How can a binder grip an exposed hydrophobic patch while accommodating the charges around it? That is the problem posed by this HPF/RaiA family ribosome-associated protein from a Phycisphaeraceae bacterium. One helix displays a leucine and a phenylalanine beside glutamates and arginines, and a nearby strand offers backbone hydrogen bonds. The binder is a 120-residue nanobody. All structures and binding effects here are inferred by computation, not observed.

Target sequence: MKINVRSRTSQVTPSIREWAERRVLFALGQFSARLRVVHVCLSDENGPKGGADQRCLMEARMTPGRGVVAEDRDPDLYAAVSRAAERLGRRVREGLDRERSARRAAPSHRGSRRSGATP

Starting nanobody: EVQLVESGGGLVQPGGSLRLSCTTSTSLSRLFMVGWYRQAPGKQRELVASIFRSGPALYADSMKGRFTISRDNARNTVFLEMNNLTTEDTAVYYCNAFRTTSGGDIESYWGQGTQVTVSS

The two are predicted to dock like this:
């Protein structure tokens, strides 16, 4: 799995890049065998007006499976990243749980999804 | 090809303490992150704590300050000190580590787990 960090509105500092990588691994590391890449997109939603809301949008691209998206906002960019990662982790877990439940319920000839469970 | 070996699990009474160890087959300086996960019967695996090559350790909110993660670089070992244990802490505890390759890929390694049982 890879983690890509970018910003729409400013430079990505080494500090925020490392924080995003830590928080993504903290939330999602146990699912790494099912993740191709996590995209992290940062933006300042209020611009030059001050009192900015920082936005963190994350997309987990699964293998196999559909992409999972989460976002959060906070005046503090580090907090926005932390909560977005936590939300993404919860949504990825929920998607994998649904796959596991579907596999256990499937008839014998419906087993095309052999890689479904997390470790 | 990193091997992780957990030890220190066992049976303990409520209110008791245990110290788990995870010994790695490589220098801890080569690992981006080492963490402890746990899995209780019928539940999903959950993160307990992580320690990084640099920067502060991170803890799951559910720990409530009862658990401490630490490392001994000379012995290639990461510890989880667990205090004031309750029956809700009964689980298999897994050591996990991540290494970043030169290509930017993140490789994951898992131990076999150690059982912790909190029972009167």
């Amino acid at each position: 799995m890879k983690i890509n960090v970018r910003s729409r509105t400013s430079q990505v500092t080494p500090s925020i890049r490392e924080w995003a990588e830590r928080r993504v691994l903290f939330a999602l590391g146990q699912f790494s065998a099912r993740l191709r890449v996590v995209h992290v997109c940062l933006s300042d939603e209020n611009g030059p007006k001050g009192g900015a809301d920082q936005r963190c949008l994350m997309e987990a691209r699964m293998t196999p499976g559909r992409g999972v998206v989460a976002e959060d906002r906070d005046p503090d960019l580090y907090a926005a990243v932390s909560r977005a990662a936590e939300r993404l982790g919860r949504r990825v877990r929920e998607g994998l749980d649904r796959e596991r439940s579907a596999r256990r319920a499937a008839p014998s000839h419906r087993g095309s999804r052999r890689s479904g469970a997390t470790p | 090809e990193v091997q992780l070996v957990e030890s220190g699990g066992g049976l303990v009474q409520p209110g008791g303490s245990l110290r788990l160890s995870c010994t790695t087959s490589t220098s801890l300086s080569r690992l981006f992150m080492v963490g402890w996960y746990r899995q209780a019967p019928g539940k999903q695996r959950e993160l307990v704590a992580s320690i990084f090559r640099s920067g502060p350790a991170l803890y799951a909110d559910s720990m409530k300050g009862r658990f401490t993660i630490s490392r001994d670089n000379a012995r290639n070992t990461v510890f989880l000190e667990m205090n004031n244990l309750t029956t809700e802490d009964t689980a298999v505890y897994y050591c996990n580590a991540f290494r970043t390759t030169s290509g930017g890929d993140i490789e994951s390694y898992w131990g076999q787990g150690t059982q912790v049982t909190v029972s009167s």

Numbering runs sequentially along each chain and follows no antibody scheme. Target residues are always marked "target"; all others belong to the nanobody.

At the start, F32, M33, F98 and I106 gather around target L25, while L47, S50 and L58 meet target F26. F52 and S54 engage target R22, and framework residues reach target Q30, R93 and D97.

## Round 1: G104R

Relative to the running best, is the G104R variant a tighter or a looser binder?

Result: Neither; predicted affinity is about the same. In CDR3, G104 only grazes target M1 and K2. Arginine lands near the like charge of target R17, with no evident net cost. The starting design stays.

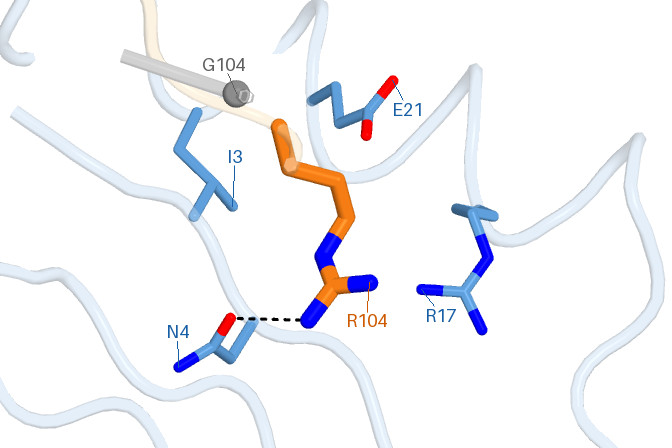
G104R near target I3, N4, R17 and E21, with the old side chain gray, the new one orange and target residues blue. Only one of the repeated predictions is pictured each time, with dashes for its possible hydrogen bonds; some don't hold up in repeat predictions, and the text doesn't count them.

## Round 2: P56W+L58I+F98A+G104Y

What is the expected binding outcome of P56W+L58I+F98A+G104Y?

Result: Probably much diminished binding. The variant cannot be placed reliably on the target. Alanine removes the CDR3 ring that lies against target L25 and G29, a plausible cost, but the four mutations cannot be judged separately.

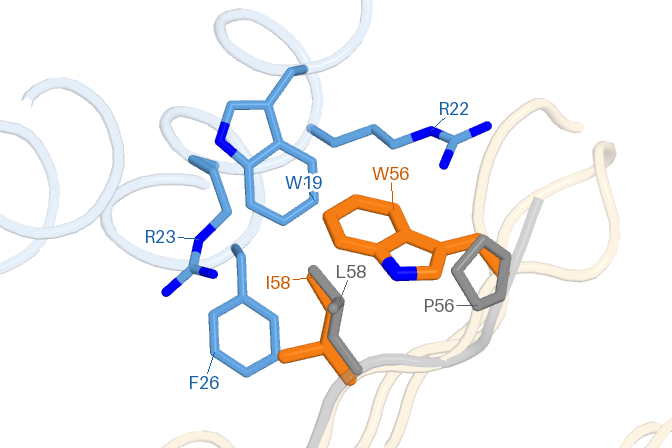
L58I and P56W near target W19, R22, R23 and F26, with the variant overlaid on the earlier design's pose.

## Round 3: Y59V

Say whether Y59V hurts or helps binding.

Result: It is predicted to hurt. Tyrosine and valine at this CDR2 position both merely brush target F26, and S54 even gains a hydrogen bond to target R22. The contacts do not explain the loss.

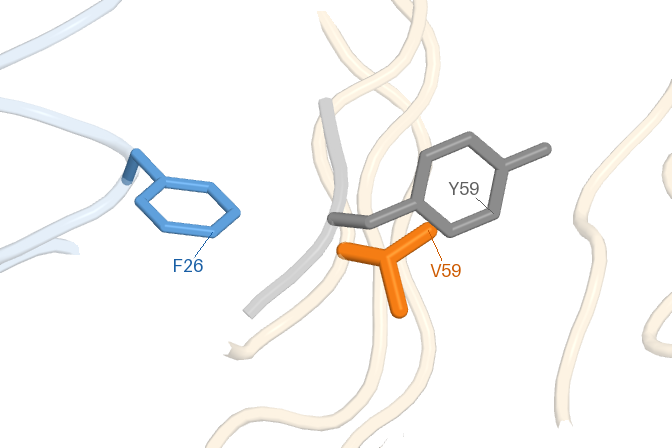
Y59V beside target F26.

## Round 4: L58Y

Identify the impact of L58Y on binding strength.

Result: Modelled binding strength falls sharply. L58 in CDR2 rests against target F26, whereas the tyrosine variant has no dependable binding geometry. A rigid aromatic ring may be too bulky here.

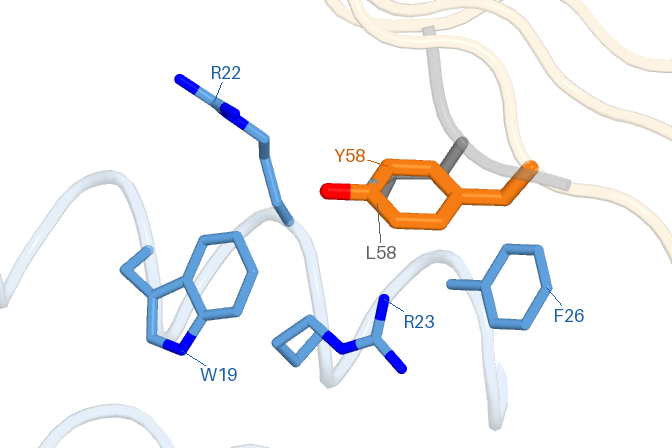
L58Y near target W19, R22, R23 and F26.

## Round 5: F32W

Does F32W help or hurt?

Result: It hurts predicted binding. Either ring at this CDR1 position lies against target L25, so the larger one finds no new partner. The contacts leave the decline unexplained.

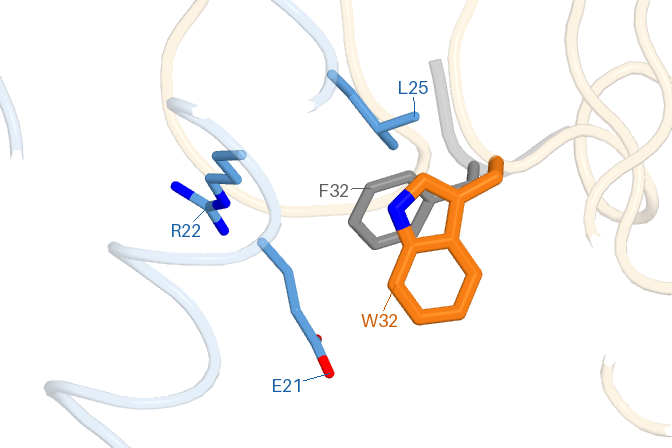
F32W near target E21, R22 and L25.

## Round 6: S50D+F52Y+F98L+S108P

Is S50D+F52Y+F98L+S108P a tighter or a looser binder than the running best?

Result: Far looser, by prediction, and its placement is uncertain. Aspartate puts a charge where S50 meets the nonpolar target F26, and proline constrains CDR3. Either could be costly, as could changing the rings that contact target R22 and L25.

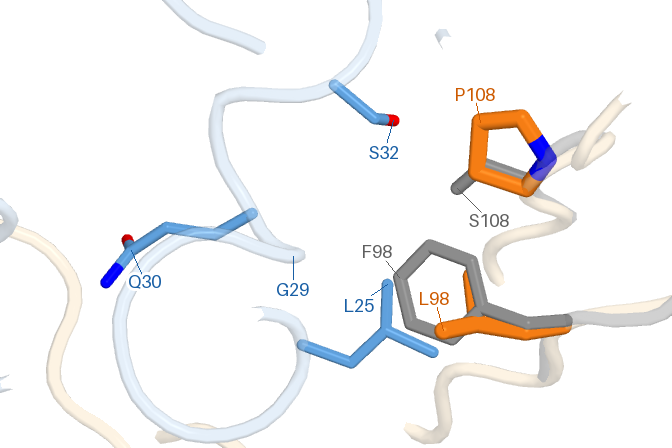
F98L and S108P near target L25, G29, Q30 and S32, with the variant overlaid on the earlier design's pose.

## Round 7: F98E

What is the expected binding outcome of F98E?

Result: Probably greatly diminished binding. F98 covers target L25 and G29, and with glutamate no convincing complex emerges. Burying a carboxylate on this nonpolar surface would strip away its water without supplying a countercharge, which likely explains the loss.

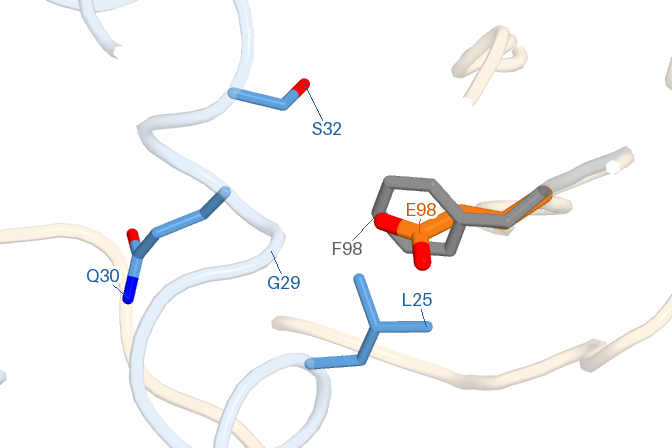
F98E near target L25, G29, Q30 and S32, with the variant overlaid on the earlier design's pose.

## Round 8: L58M

Say whether L58M hurts or helps binding.

Result: It is predicted to help. Methionine keeps leucine's contact with target F26 and also reaches target R23. Its slim, flexible chain may follow the arginine's hydrocarbon stem in a space that tyrosine cannot use. L58M joins the running best.

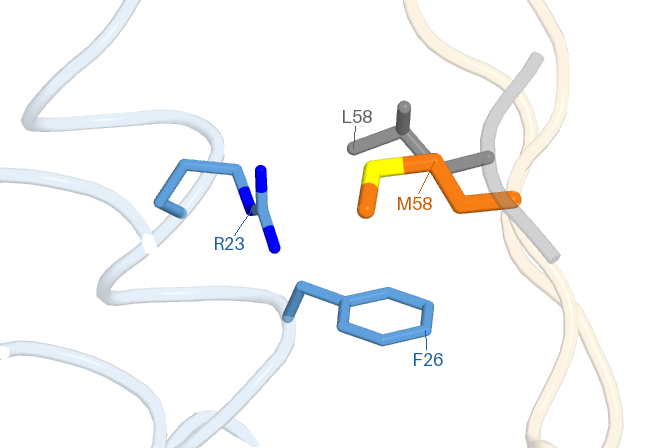
L58M beside target R23 and F26.

## Round 9: F98L

Identify the impact of F98L on binding strength.

Result: Computed binding strength decreases. In the running best, F98 touches target L25, G29 and S32. Leucine misses target S32, and F32 loses its contacts with target E18, E21 and R22. Staying hydrophobic seems to cost less than introducing glutamate.

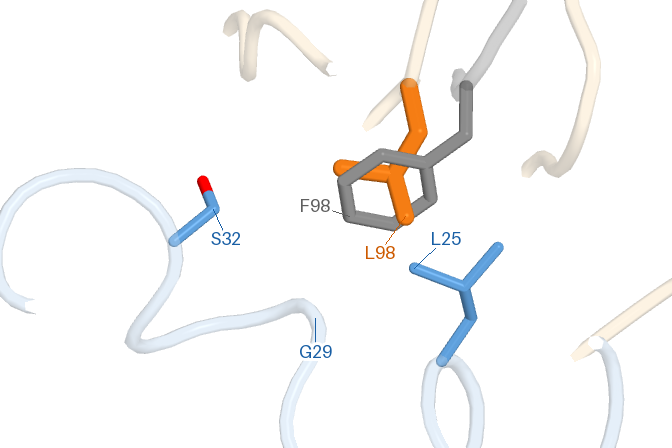
F98L near target L25, G29 and S32.

## Round 10: F32V+F98L+T100R+D105E

Does F32V+F98L+T100R+D105E help or hurt?

Result: It helps predicted binding. In CDR3, T100 has no steady partner, but R100 forms a salt bridge with target E21. Where D105 skims target M1 and K2, the longer E105 settles against both and hydrogen-bonds to the backbone of target M1. R45 gains hydrogen bonds to target Q30 and R93, and F52 reaches target L25.

There are losses too. V32 gives up most of phenylalanine's contact with the helix, L98 again misses target S32, and G104 and I106 let go of target I3. Since F98L alone is unfavorable, its companions apparently compensate, though none can be singled out. All four are carried forward.

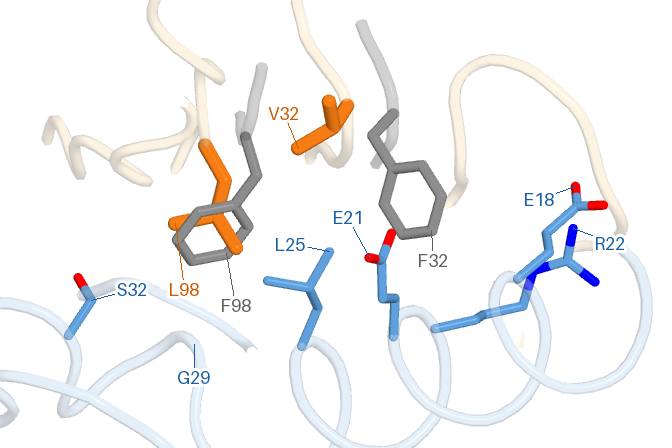
F98L and F32V near target E18, E21, R22, L25, G29 and S32.

## Round 11: S50L+G103D+G104Y+I106L

Relative to the running best, is S50L+G103D+G104Y+I106L tighter or looser?

Result: It is modelled as much looser. Y104 gains a backbone hydrogen bond with target I3 and L106 keeps the one with target M1, but the framework loses hydrogen bonds to target Q30 and R93. The bulkier L50 against target F26, or the altered CDR3, may shift the whole nanobody.

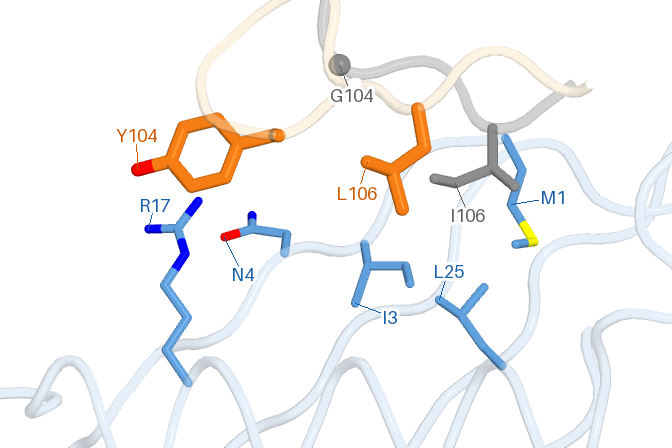
I106L and G104Y near target M1, I3, N4, R17 and L25.

## Round 12: S108G

What is the expected binding outcome of S108G?

Result: Probably improved binding. Serine and glycine both make only glancing contact near target S32. Elsewhere, I106 regains target I3 while F52 leaves target L25. The benefit may be indirect, with glycine's flexible backbone letting CDR3 sit better. S108G enters the running best.

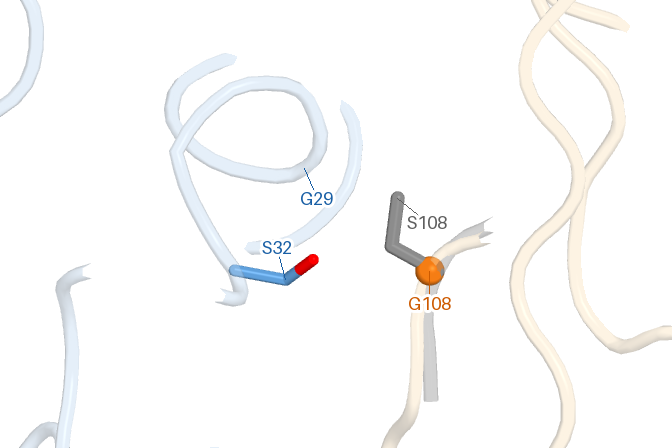
S108G near target G29 and S32.

## Round 13: E107M

Say whether E107M hurts or helps binding.

Result: Neither, by prediction. Both side chains at this CDR3 position hardly reach target S32, which may be why removing the charge matters little. E105 trades its hydrogen bond to target M1 for packing contact. The mutation is not kept.

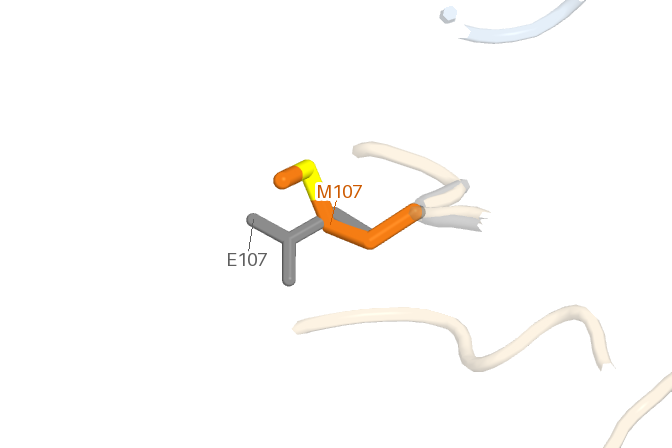
E107M, with no target residue close enough to be drawn.

## Round 14: Y59F

Identify the impact of Y59F on binding strength.

Result: Predicted binding strength is essentially unaffected. Both rings lie at the fringe of target F26. Taken with Y59V, this suggests that the hydroxyl is dispensable while the ring may support CDR2. Y59 stays.

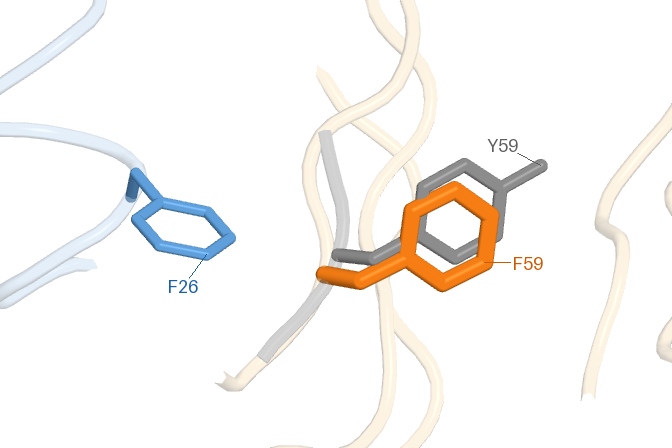
Y59F beside target F26.

## Round 15: M33T+S54T+I106P+G108D

Does M33T+S54T+I106P+G108D help or hurt?

Result: It is predicted to hurt badly, leaving no trustworthy bound arrangement. I106 pairs its backbone with target M1, and proline, lacking an amide hydrogen, could disrupt that pairing. The set also shortens a side chain on target L25 and removes the favorable G108, so the cause is unresolved.

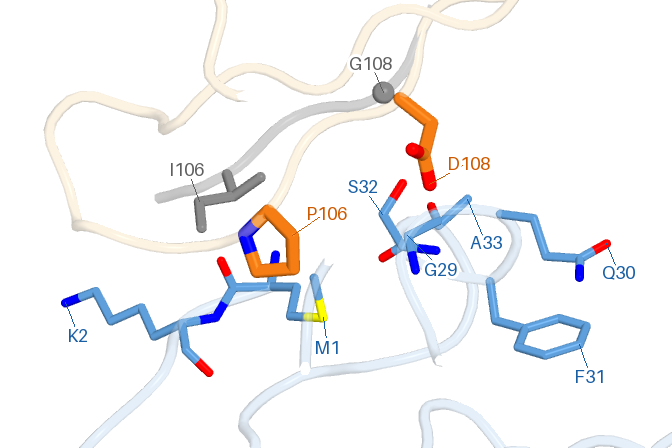
I106P and G108D near target M1, K2 and G29 through A33, with the variant overlaid on the earlier design's pose.

## Round 16: A57P+M58L+R100I+E107L

Is A57P+M58L+R100I+E107L tighter or looser than the running best?

Result: Neither; computed affinity roughly matches it. I100 loses the salt bridge to target E21, and L58 loses target R22 while keeping target R23 and F26. New contacts of P56 with target R22 and W110 with target P119 may compensate. The salt bridge thus appears dispensable in this combination, which is not adopted.

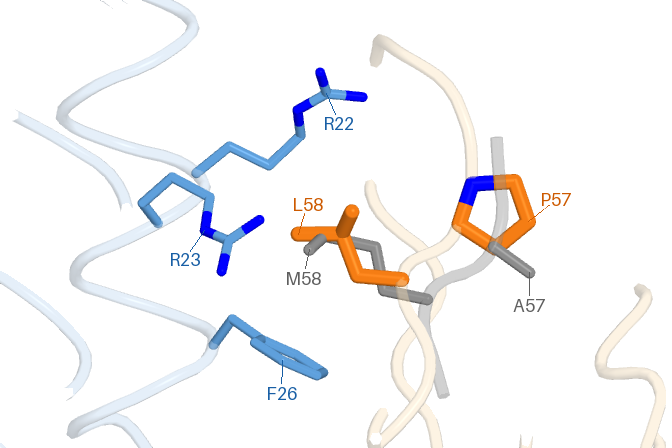
M58L and A57P near target R22, R23 and F26.

## Round 17: M58W+Y59F+R100N+I106D

What is the expected binding outcome of M58W+Y59F+R100N+I106D?

Result: Probably far weaker binding. The complex is too uncertain to assign contacts. W58 recalls the bulky ring of L58Y, and D106 puts a charge where isoleucine meets the hydrophobic target M1, I3 and L25. Both are plausible causes, but neither is tested alone.

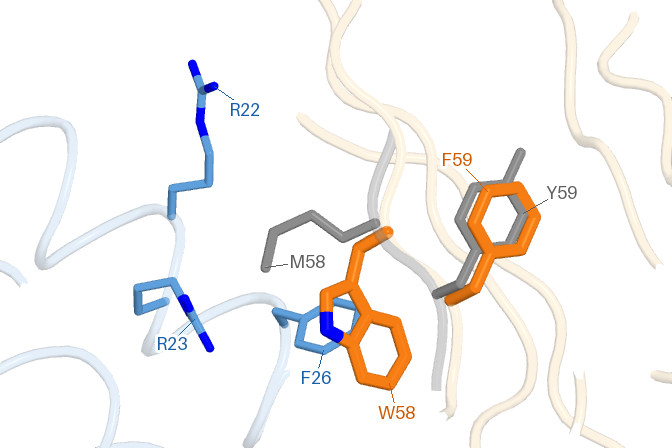
M58W and Y59F near target R22, R23 and F26, with the variant overlaid on the earlier design's pose.

## Round 18: S54D+Y59H+L98F+I106F

Say whether S54D+Y59H+L98F+I106F hurts or helps binding.

Result: It is expected to hurt. F98 recovers target S32 and F106 reaches target E21, but D54 sits near the like charge of target E18. V32 and M58 lose contact with target L25 and R22 respectively, and R45 loses its hydrogen bond to target Q30. Repulsion or crowding may outweigh the gains.

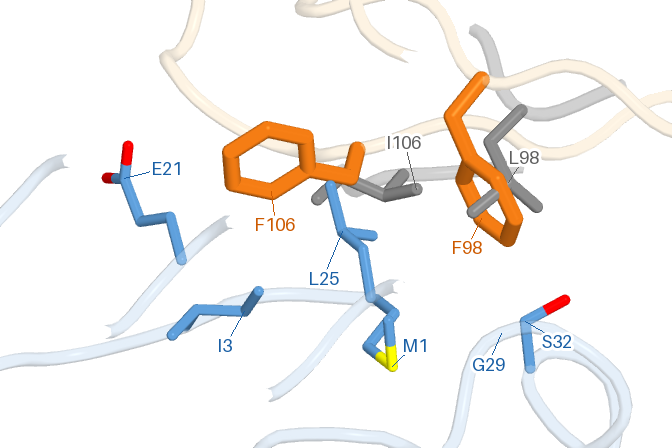
I106F and L98F near target M1, I3, E21, L25, G29 and S32.

## Round 19: V32T+F52P+S54V+E107I

Identify the impact of V32T+F52P+S54V+E107I on binding strength.

Result: Modelled binding strength is about unchanged. P52 keeps target R22 but loses target F26, and T32 eases away from target L25. V54 preserves the hydrogen bond to target R22, presumably because it uses the backbone. R45 and M58 lose some contact while W110 gains target P119. The running best stands.

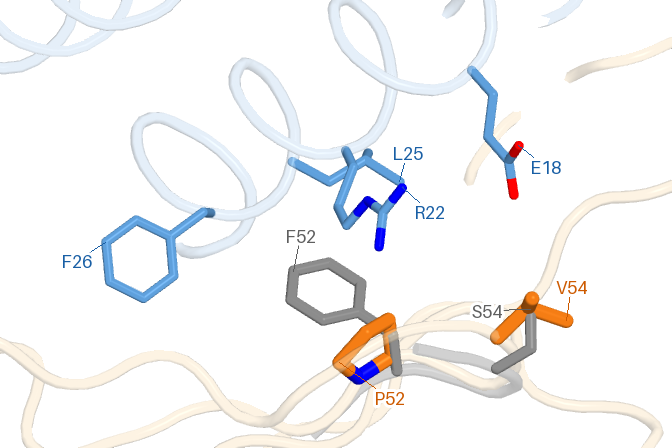
F52P and S54V near target E18, R22, L25 and F26.

## What this target wants

The best design overall comes from round 12. It carries F32V+L58M+F98L+T100R+D105E+S108G and is predicted to bind far better than the start, with a confidently modelled interface.

Final nanobody: EVQLVESGGGLVQPGGSLRLSCTTSTSLSRLVMVGWYRQAPGKQRELVASIFRSGPAMYADSMKGRFTISRDNARNTVFLEMNNLTTEDTAVYYCNALRRTSGGEIEGYWGQGTQVTVSS

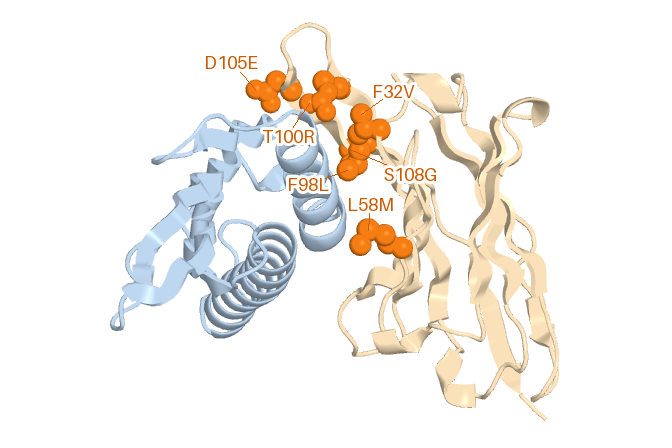
The final complex, with the target pale blue, the nanobody pale orange and side chains that differ from the start as orange spheres.

The predictions favor closely fitted hydrophobic cover for target L25 and F26. M33, L98 and I106 surround the first, with V32 alongside, while L47, S50, F52 and M58 meet the second. Position 58 does best with flexible methionine. Position 98 needs a sizeable nonpolar side chain: phenylalanine beats leucine in a direct comparison, although leucine serves in the final combination.

Around this core, the favored design pairs the I106 backbone with target M1, has glycine at 108, and keeps framework Y37, Q44, R45 and W110 against target Q30, R93 and D97. Long polar side chains, R100 and E105, reach target E21 and M1, but their separate worth is unknown. Position 107 tolerates varied side chains, and position 59 accepts tyrosine or phenylalanine.

The predictions argue against tyrosine at 58, tryptophan at 32, valine at 59 and glutamate at 98. Less firmly, since the evidence comes from combined mutations, they also disfavor tryptophan at 58, charge or bulk at 50, and proline or aspartate at 106.